# Tuning a minibinder against a bacterial DUF1018 protein

A tyrosine lies at the heart of this site, on a helix lined with acidic side chains. It belongs to a bacterial DUF1018 domain-containing protein, and the sequence here may cover just one domain.

Target sequence: MRLGFRLKHHFFSAFRELFVHHHGSLEFRAKIFALLIAANEEATVENYVLIKNIGLKLYKDDTDRANLLMLSSKELVKKVKENNGLDIDSLAFNIQKELKIVPRYAKKIDVDALREFLKYTYDNDTLAYQENILEFLQKIKDETLNQNKG

Starting binder, 93 residues: DAFREIVRELLRLLRRYRRRISSSTSSDEIRRFFRYVRRFLYRSFKRSSSRMSSEELYQIQLIFRRLIRIIRRRRLNRRDIEEFIRFLESFLQ

Backbone model:
């Protein structure tokens, strides 16, 4: 019985680390979506439908994980819009810092896919801001990947 | 550096405009000026973005964010121009 407890404990510990890894990755992606969407004060439901569709492709039609990605992104946008201790500039800074801690997350930044969100932005001031966000995301991705290859 | 040159150009535009406005300058006229500043910033960043670091692009984000907040205020006056000038000056310290 003591051997069974040790094996069970090792299994739970390994499972917990894998679970944290998956949640960390999903939360990182949610921050990226939230940064782009929160830049648009007039963002509509189409933005979240697009996240859901991206999630279905990423997670091989795992609807629960795709929904979690969409809902996590929506919650972050809500926090930014409600001024609940998170502003959009802090979100961008936190993404930057997270890549320094977990450089492998750079591969999760897909600027071409993110550009699809701009199709639902109709204000030219917001479009200019979102274009800068996309350039920033591409640059931190490239800088991070270049440092890791060296 | 490209970022600091953009900030200096923005400051030149704002200081020149500040000298031309009066108490009769309308809120809508000032808003149009800030949209001109936004267009100038966009063109400048697009011209230089390949040469900018991620930190410089982050700083441009801060400027865009502030510009959009100002443009969306219900009423604009001289204080908004002074506020934005002080904000831009903080990047050159």
């Amino acid at each position: 019985m003591r051997l069974g407890f040790r094996l069970k404990h090792h299994f739970f510990s390994a499972f917990r680390e894998l679970f944290v890894h998956h949640h960390g990755s999903l939360e990182f992606r949610a921050k990226i979506f939230a940064l782009l969407i929160a830049a648009n004060e007039e963002a509509t439901v189409e933005n979240y439908v697009l996240i859901k569709n991206i999630g279905l492709k990423l997670y091989k039609d795992d609807t629960d994980r795709a929904n979690l990605l969409m809902l996590s992104s929506k919650e972050l946008v809500k926090k930014v819009k409600e001024n609940n201790g998170l502003d959009i500039d802090s979100l961008a800074f936190n993404i930057q810092k997270e890549l320094k801690i977990v450089p492998r997350y750079a591969k999760k930044i897909d600027v071409d896919a993110l550009r699809e969100f701009l199709k639902y932005t109709y204000d030219n001031d917001t479009l200019a801001y979102q274009e800068n966000i996309l350039e920033f995301l591409q640059k931190i991705k490239d800088e991070t990947l270049n440092q890791n290859k060296g | 550096d490209a970022f600091r040159e953009i900030v200096r150009e923005l400051l030149r535009l704002l200081r020149r405009y500040r000298r031309r406005i009066s108490s009769s300058t309308s809120s809508d006229e000032i808003r149009r000026f800030f949209r001109y500043v936004r267009r100038f910033l966009y063109r400048s960043f697009k011209r230089s973005s390949s040469r900018m670091s991620s930190e410089e692009l982050y700083q441009i984000q801060l400027i865009f964010r502030r510009l959009i907040r100002i443009i969306r205020r219900r009423r604009l006056n001289r204080r908004d121009i002074e506020e934005f000038i002080r904000f831009l000056e903080s990047f050159l310290q």

The binder meets the target through its second and third helices and the loop between them. The third helix lies across that tyrosine, target Y129, and its neighbours N132 and F136. Each step alters the parent, meaning the best design so far, and changed positions always belong to the binder. All structures and outcomes are computed, and none has been confirmed by experiment.

## 1. R to E at position 72

Changing R to E at position 72 makes predicted binding much weaker. In the parent, this third-helix arginine packs against target E41, forms a salt bridge with D123 and hydrogen-bonds to T126. The variant has no reliable placement on the target, probably because glutamate brings a negative charge to an already acidic patch.

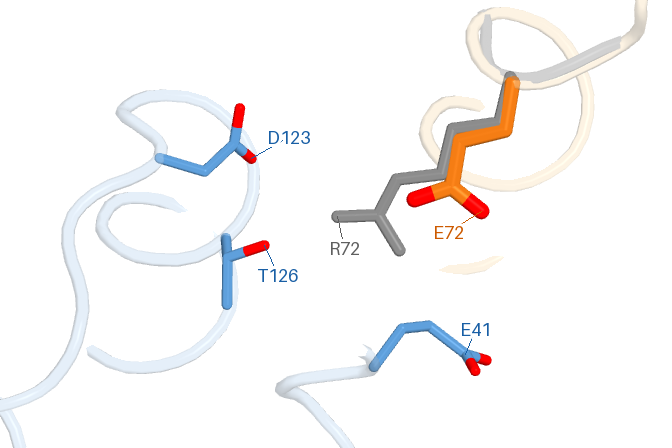
R to E at position 72, overlaid on the parent's pose near target E41, D123 and T126, with the old side chain gray, the new one orange and target residues blue. Here and below, any dashes link polar atoms that lie close in one sampled model; some don't hold up in repeat predictions, and the text doesn't count them.

## 2. F to T at position 45, I to L at position 60

With F to T at position 45 and I to L at position 60, predicted binding is far weaker. Binder F45, on the second helix, rests against target E131, N132 and E135, while binder I60 meets N132 from the third helix. The variant's binding mode is uncertain. Threonine may be too short to cover that surface, but the two changes cannot be judged separately.

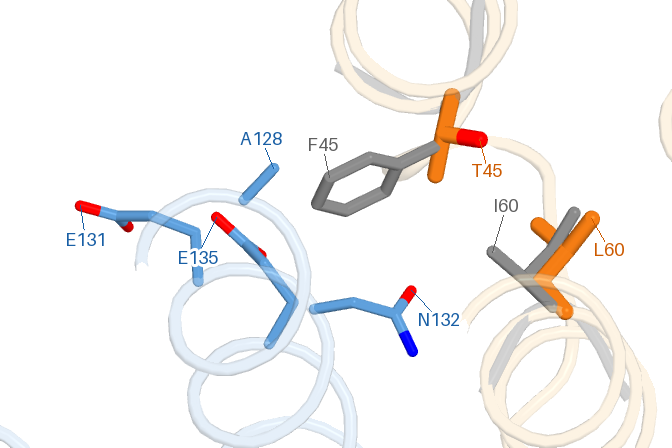
Changes at positions 45 and 60, overlaid on the parent's pose beside target A128, E131, N132 and E135.

## 3. I to T at position 68

I to T at position 68 sharply weakens predicted binding. The third-helix isoleucine packs against target D125 and Y129, whereas the threonine variant gives no dependable complex. A smaller, more polar side chain probably makes a poor partner for the tyrosine ring.

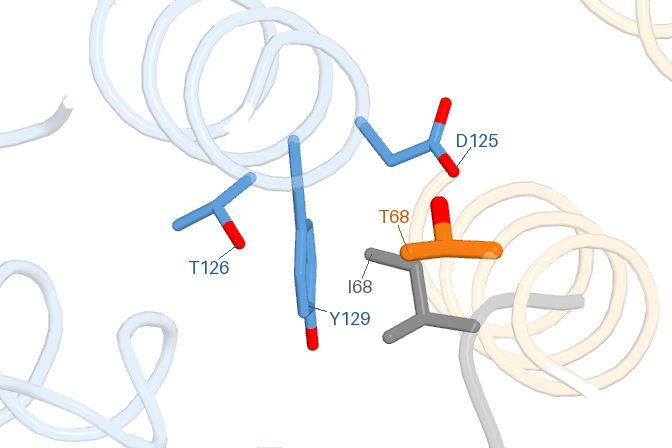
I to T at position 68, with target D125, T126 and Y129.

## 4. F to Y at position 64

Predicted binding is much weaker after F to Y at position 64. Both rings pack from the third helix against target A128, Y129 and N132. Elsewhere, binder F45 loses target E131, binder S54 stops packing on target K139, and binder L57 loses its backbone hydrogen bond to target N132. The added hydroxyl may disturb a close fit and shift the surrounding interface.

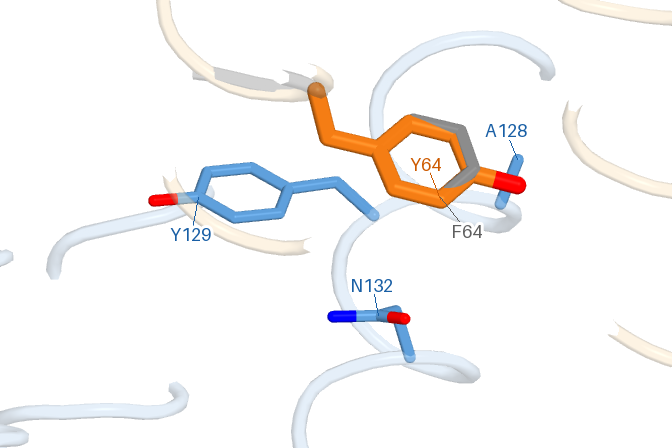
F to Y at position 64, with target A128, Y129 and N132.

## 5. R to Q at position 72

R to Q at position 72 leaves predicted binding far weaker. Glutamine keeps no consistent hold on target E41, D123 or T126. Since it is neutral, repulsion cannot be the whole story at this position: arginine's positive charge and reach seem to contribute in their own right.

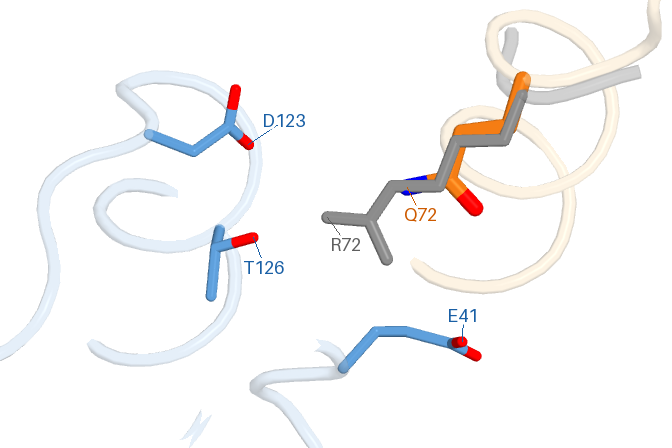
R to Q at position 72, with target E41, D123 and T126.

## 6. F to T at position 64

For F to T at position 64, predicted binding is much weaker. The ring that covers target A128, Y129 and N132 is gone, and the binder cannot be placed with confidence. Together with step 4, this suggests a spot that needs a large nonpolar group and leaves little room for a hydroxyl.

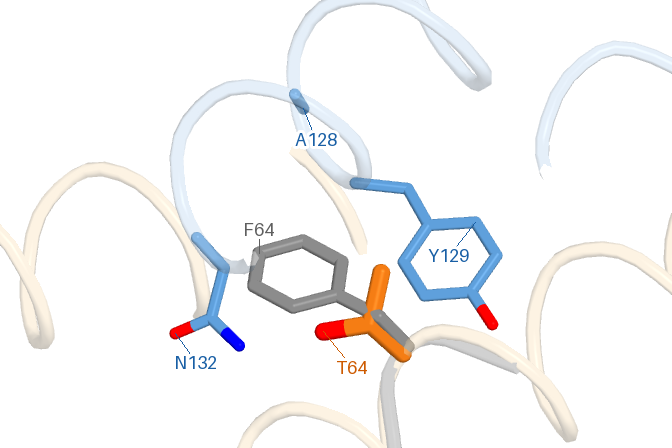
F to T at position 64, overlaid on the parent's pose beside target A128, Y129 and N132.

## 7. Y to A at position 58, I to L at position 68

Combining Y to A at position 58 with I to L at position 68 greatly weakens predicted binding. Binder Y58, on the third helix, hydrogen-bonds to the backbone of target D89 and packs against A92, F93 and F136. Alanine retains only F136. At position 68, leucine keeps target D125 but loses Y129. Both positions give up contacts, so this step alone cannot apportion the loss.

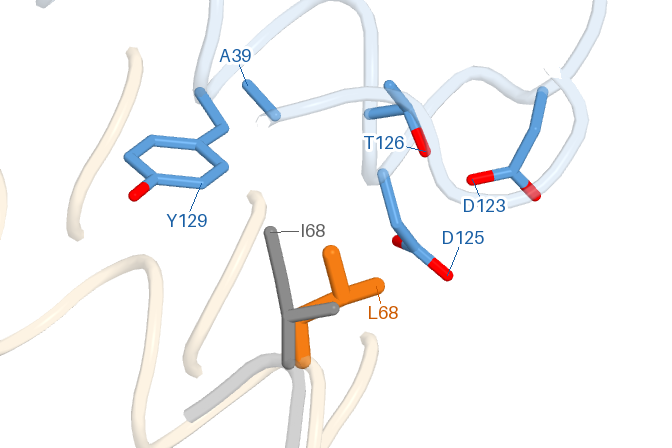
I to L at position 68, with target A39, D123, D125, T126 and Y129.

## 8. R to D at position 35

R to D at position 35 yields far weaker predicted binding. The arginine reaches from the second helix to form a salt bridge with target D125. Aspartate would turn that attraction into repulsion, which plausibly explains why no convincing complex emerges.

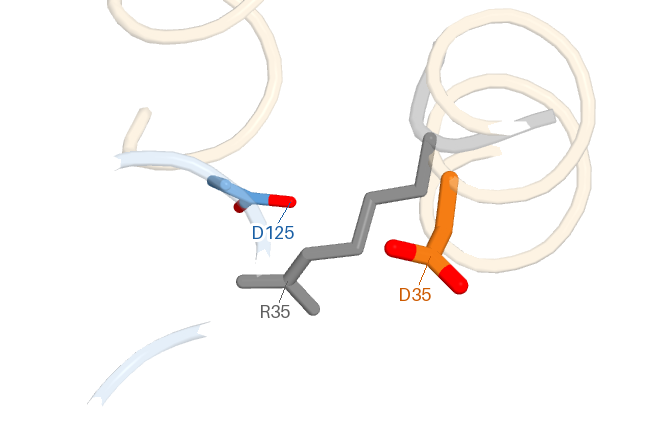
R to D at position 35, with target D125.

## 9. I to Q at position 60, Q to Y at position 61

Predicted binding becomes much weaker with I to Q at position 60 and Q to Y at position 61. The new Q60 only grazes target N132. Position 61, formerly against target I133 and F136, now packs against D89, A92, Y129 and I133 and hydrogen-bonds to Y129.

Other contacts appear, including binder R38 with target A128, but binder Y42 loses target A128 and E131, and binder F45 also loses E131. The rearrangement may cost more than it gains, though neither change is isolated.

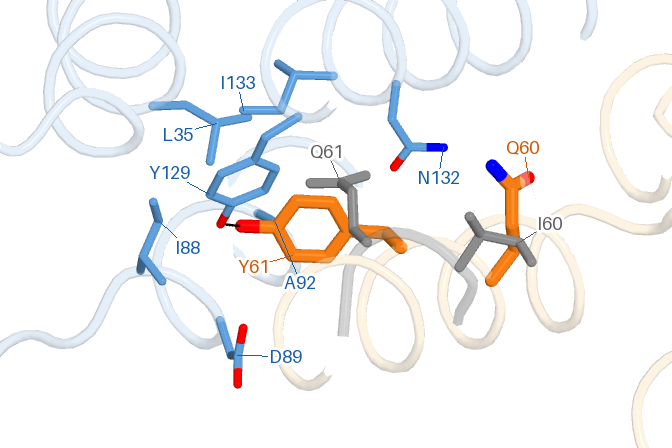
Changes at positions 60 and 61, with target L35, I88, D89, A92, Y129, N132 and I133.

## 10. K to Y at position 46

K to Y at position 46 weakens predicted binding substantially. The second-helix lysine forms a salt bridge with target E135, which an uncharged ring cannot reproduce. Losing that pairing may be why the variant has no well-defined position on the target.

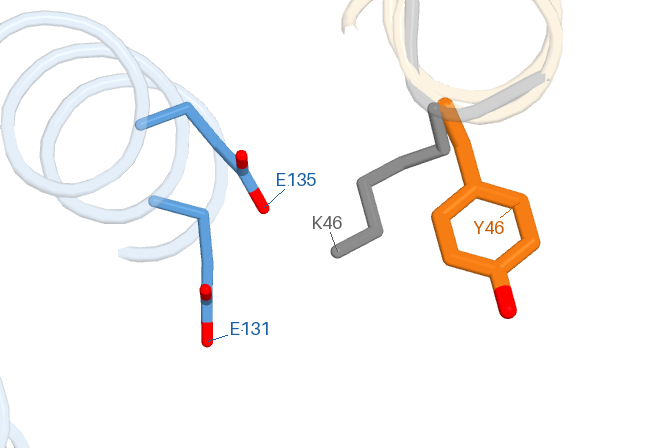
K to Y at position 46, overlaid on the parent's pose beside target E131 and E135.

## 11. I to L at position 68

I to L at position 68 gives stronger predicted binding, and this design becomes the parent. Leucine packs against target D125 and Y129 just as isoleucine does, and binder R35 gains packing against D125. Leucine stays hydrophobic and generally suits helices better, which may account for the gain. This result also points to the alanine at position 58 as the problem in step 7.

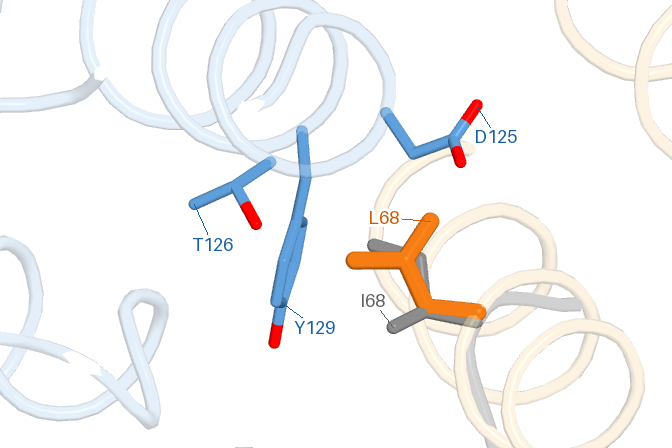
I to L at position 68, with target D125, T126 and Y129.

## 12. R to E at position 72

On the L68 parent, R to E at position 72 again produces much weaker predicted binding. Here the arginine forms salt bridges with target E41 and D123 and hydrogen-bonds to T126. With glutamate the complex is poorly defined, consistent with the charge clash inferred in step 1.

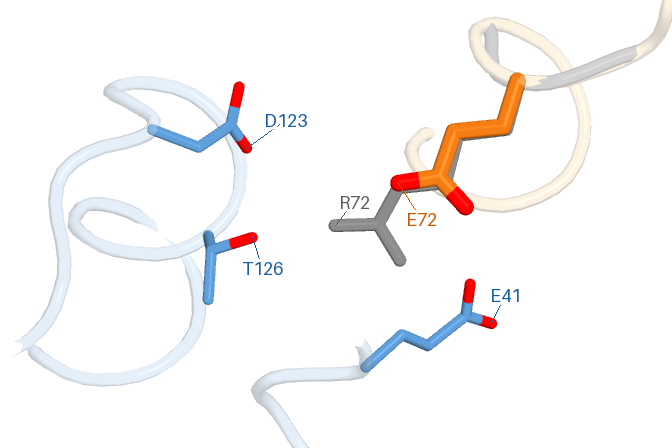
R to E at position 72, overlaid on the parent's pose beside target E41, D123 and T126.

## 13. K to D at position 46

After K to D at position 46, predicted binding is far weaker. The salt bridge partner of target E135 becomes a like charge, and no trustworthy arrangement results. As neutral tyrosine also fares badly here, the positive charge itself appears to matter.

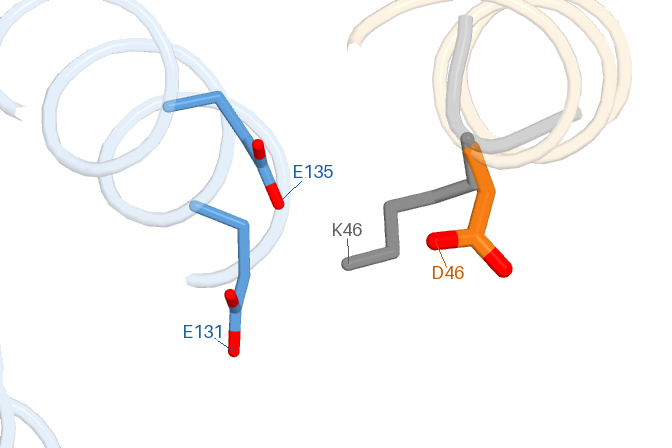
K to D at position 46, overlaid on the parent's pose beside target E131 and E135.

## 14. S to R at position 50, Y to E at position 58

S to R at position 50 together with Y to E at position 58 makes predicted binding much weaker. Binder S50, in the loop, has a backbone hydrogen bond to target K139. Binder Y58 bonds to the backbone of target D89 and packs against A92 and F136. The variant's placement is unresolved. Glutamate probably suits neither those nonpolar neighbours nor the acidic D89, but the loop change may also contribute.

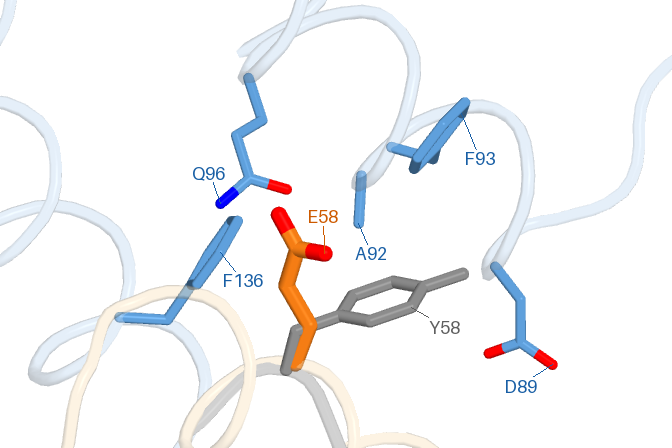
Y to E at position 58, overlaid on the parent's pose beside target D89, A92, F93, Q96 and F136.

## 15. F to M at position 45, I to V at position 81

Predicted binding is stronger with F to M at position 45 and I to V at position 81, and both carry forward. Methionine keeps target N132 and E135 while giving up E131. Position 81, on the fourth helix, makes no lasting target contact before or after.

Binder R38 gains packing against target A128, and binder S49 gains a backbone hydrogen bond to target K139. A long, flexible methionine may let the second helix settle, but an indirect effect of valine cannot be excluded.

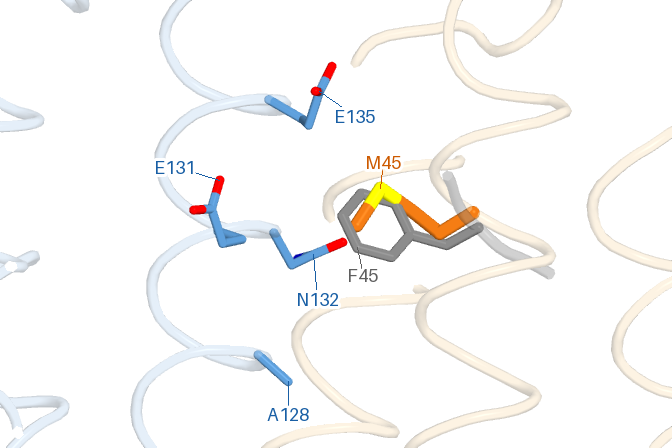
F to M at position 45, with target A128, E131, N132 and E135.

## 16. Q to F at position 61

Q to F at position 61 weakens predicted binding. Glutamine packs only against target I133 in this parent, while phenylalanine also reaches L35, I88, D89, A92 and Y129 and makes a backbone hydrogen bond to N132. Binder S54 and Y58 gain packing too, although binder I60 loses target N132. These contacts do not readily explain the decline. As in step 9, a ring here may crowd the interface.

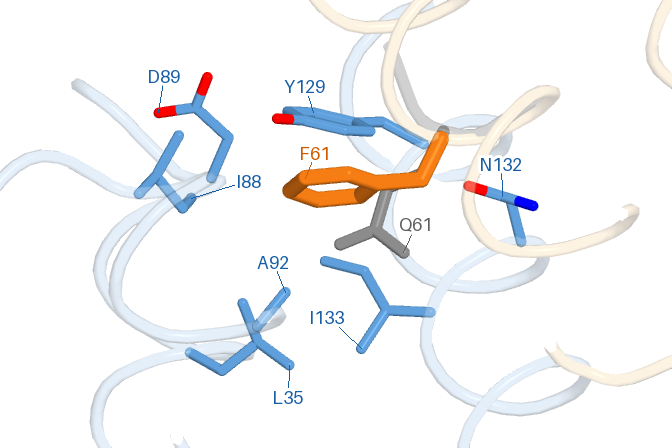
Q to F at position 61, with target L35, I88, D89, A92, Y129, N132 and I133.

## 17. Y to W at position 42, R to H at position 72

With Y to W at position 42 and R to H at position 72, predicted binding turns far weaker. The second-helix tyrosine packs against target A128 and E131, which tryptophan merely brushes. Histidine, shorter than arginine and mostly neutral, replaces the salt bridges and the bond to target T126 with a hydrogen bond to D123. Binder R38 also loses target N124, and binder L57 loses target N132 and E135. Either change could be responsible.

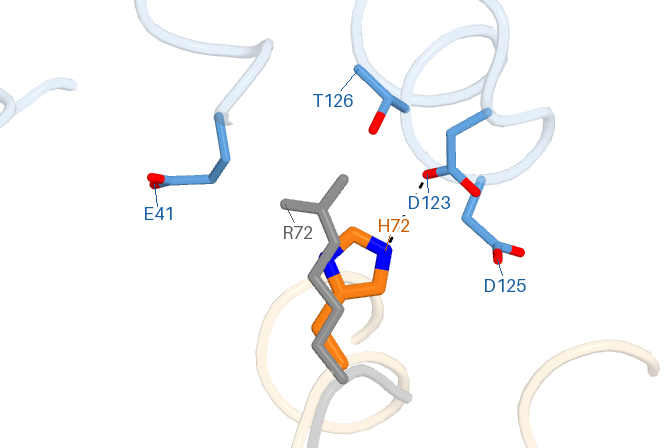
R to H at position 72, with target E41, D123, D125 and T126.

## 18. R to V at position 38

R to V at position 38 strengthens predicted binding, and the change is kept. The second-helix arginine packs against target N124, D125 and A128 and forms a salt bridge with D125. Valine retains only packing against D125. Binder Q61 regains target F136, while binder I71 loses target D125. The gain is not obvious from these contacts. Perhaps binder R35 already satisfies D125, so a compact neighbour fits better than another arginine.

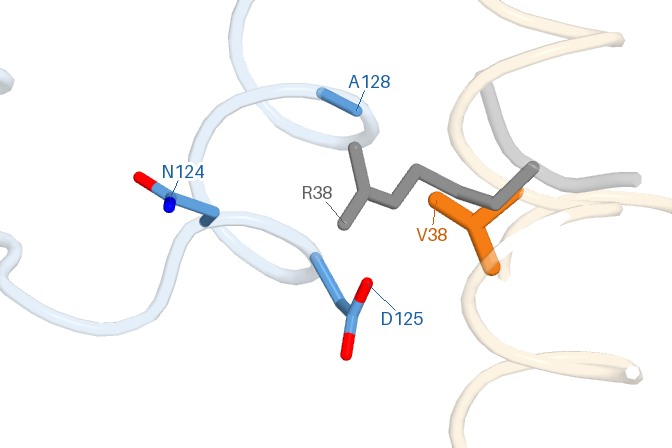
R to V at position 38, with target N124, D125 and A128.

## The resulting design

The best design is the product of step 18. It carries V38, M45, L68 and V81, with a confidently modelled interface and far stronger predicted binding than the start.

Final sequence: DAFREIVRELLRLLRRYRRRISSSTSSDEIRRFFRYVVRFLYRSMKRSSSRMSSEELYQIQLIFRRLLRIIRRRRLNRRDVEEFIRFLESFLQ

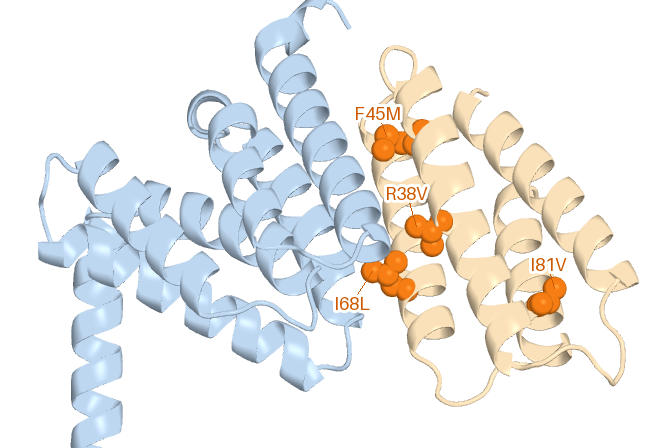
The whole final complex, with the target pale blue, the binder pale orange and side chains that differ from the start as orange spheres.

## What this target wants

The predictions favor a nonpolar centre on the binder's third helix: phenylalanine at 64 and leucine at 68, both against target Y129. Tyrosine at 58 appears to anchor the stretch beside target A92, F93 and F136. Binder S54, L57, R65 and the loop backbone near target K139 complete this surface, though their roles are not tested individually.

Around that centre, the predictions favor positive charges facing the target's acids: arginine at 35 for D125, lysine at 46 for E135, and arginine at 72 near E41 and D123, although in the final model it shows only packing against E41. Position 38 does better with compact valine despite losing a salt bridge. Methionine at 45 is compatible with the surface at target N132 and E135, but its benefit is not separated from that of V81.

The predictions argue against removing or reversing the charges at 35, 46 and 72, placing threonine at 64 or 68, adding a hydroxyl to F64, stripping the ring from 58, or putting an aromatic ring at 61, where extra contacts come with weaker predicted binding.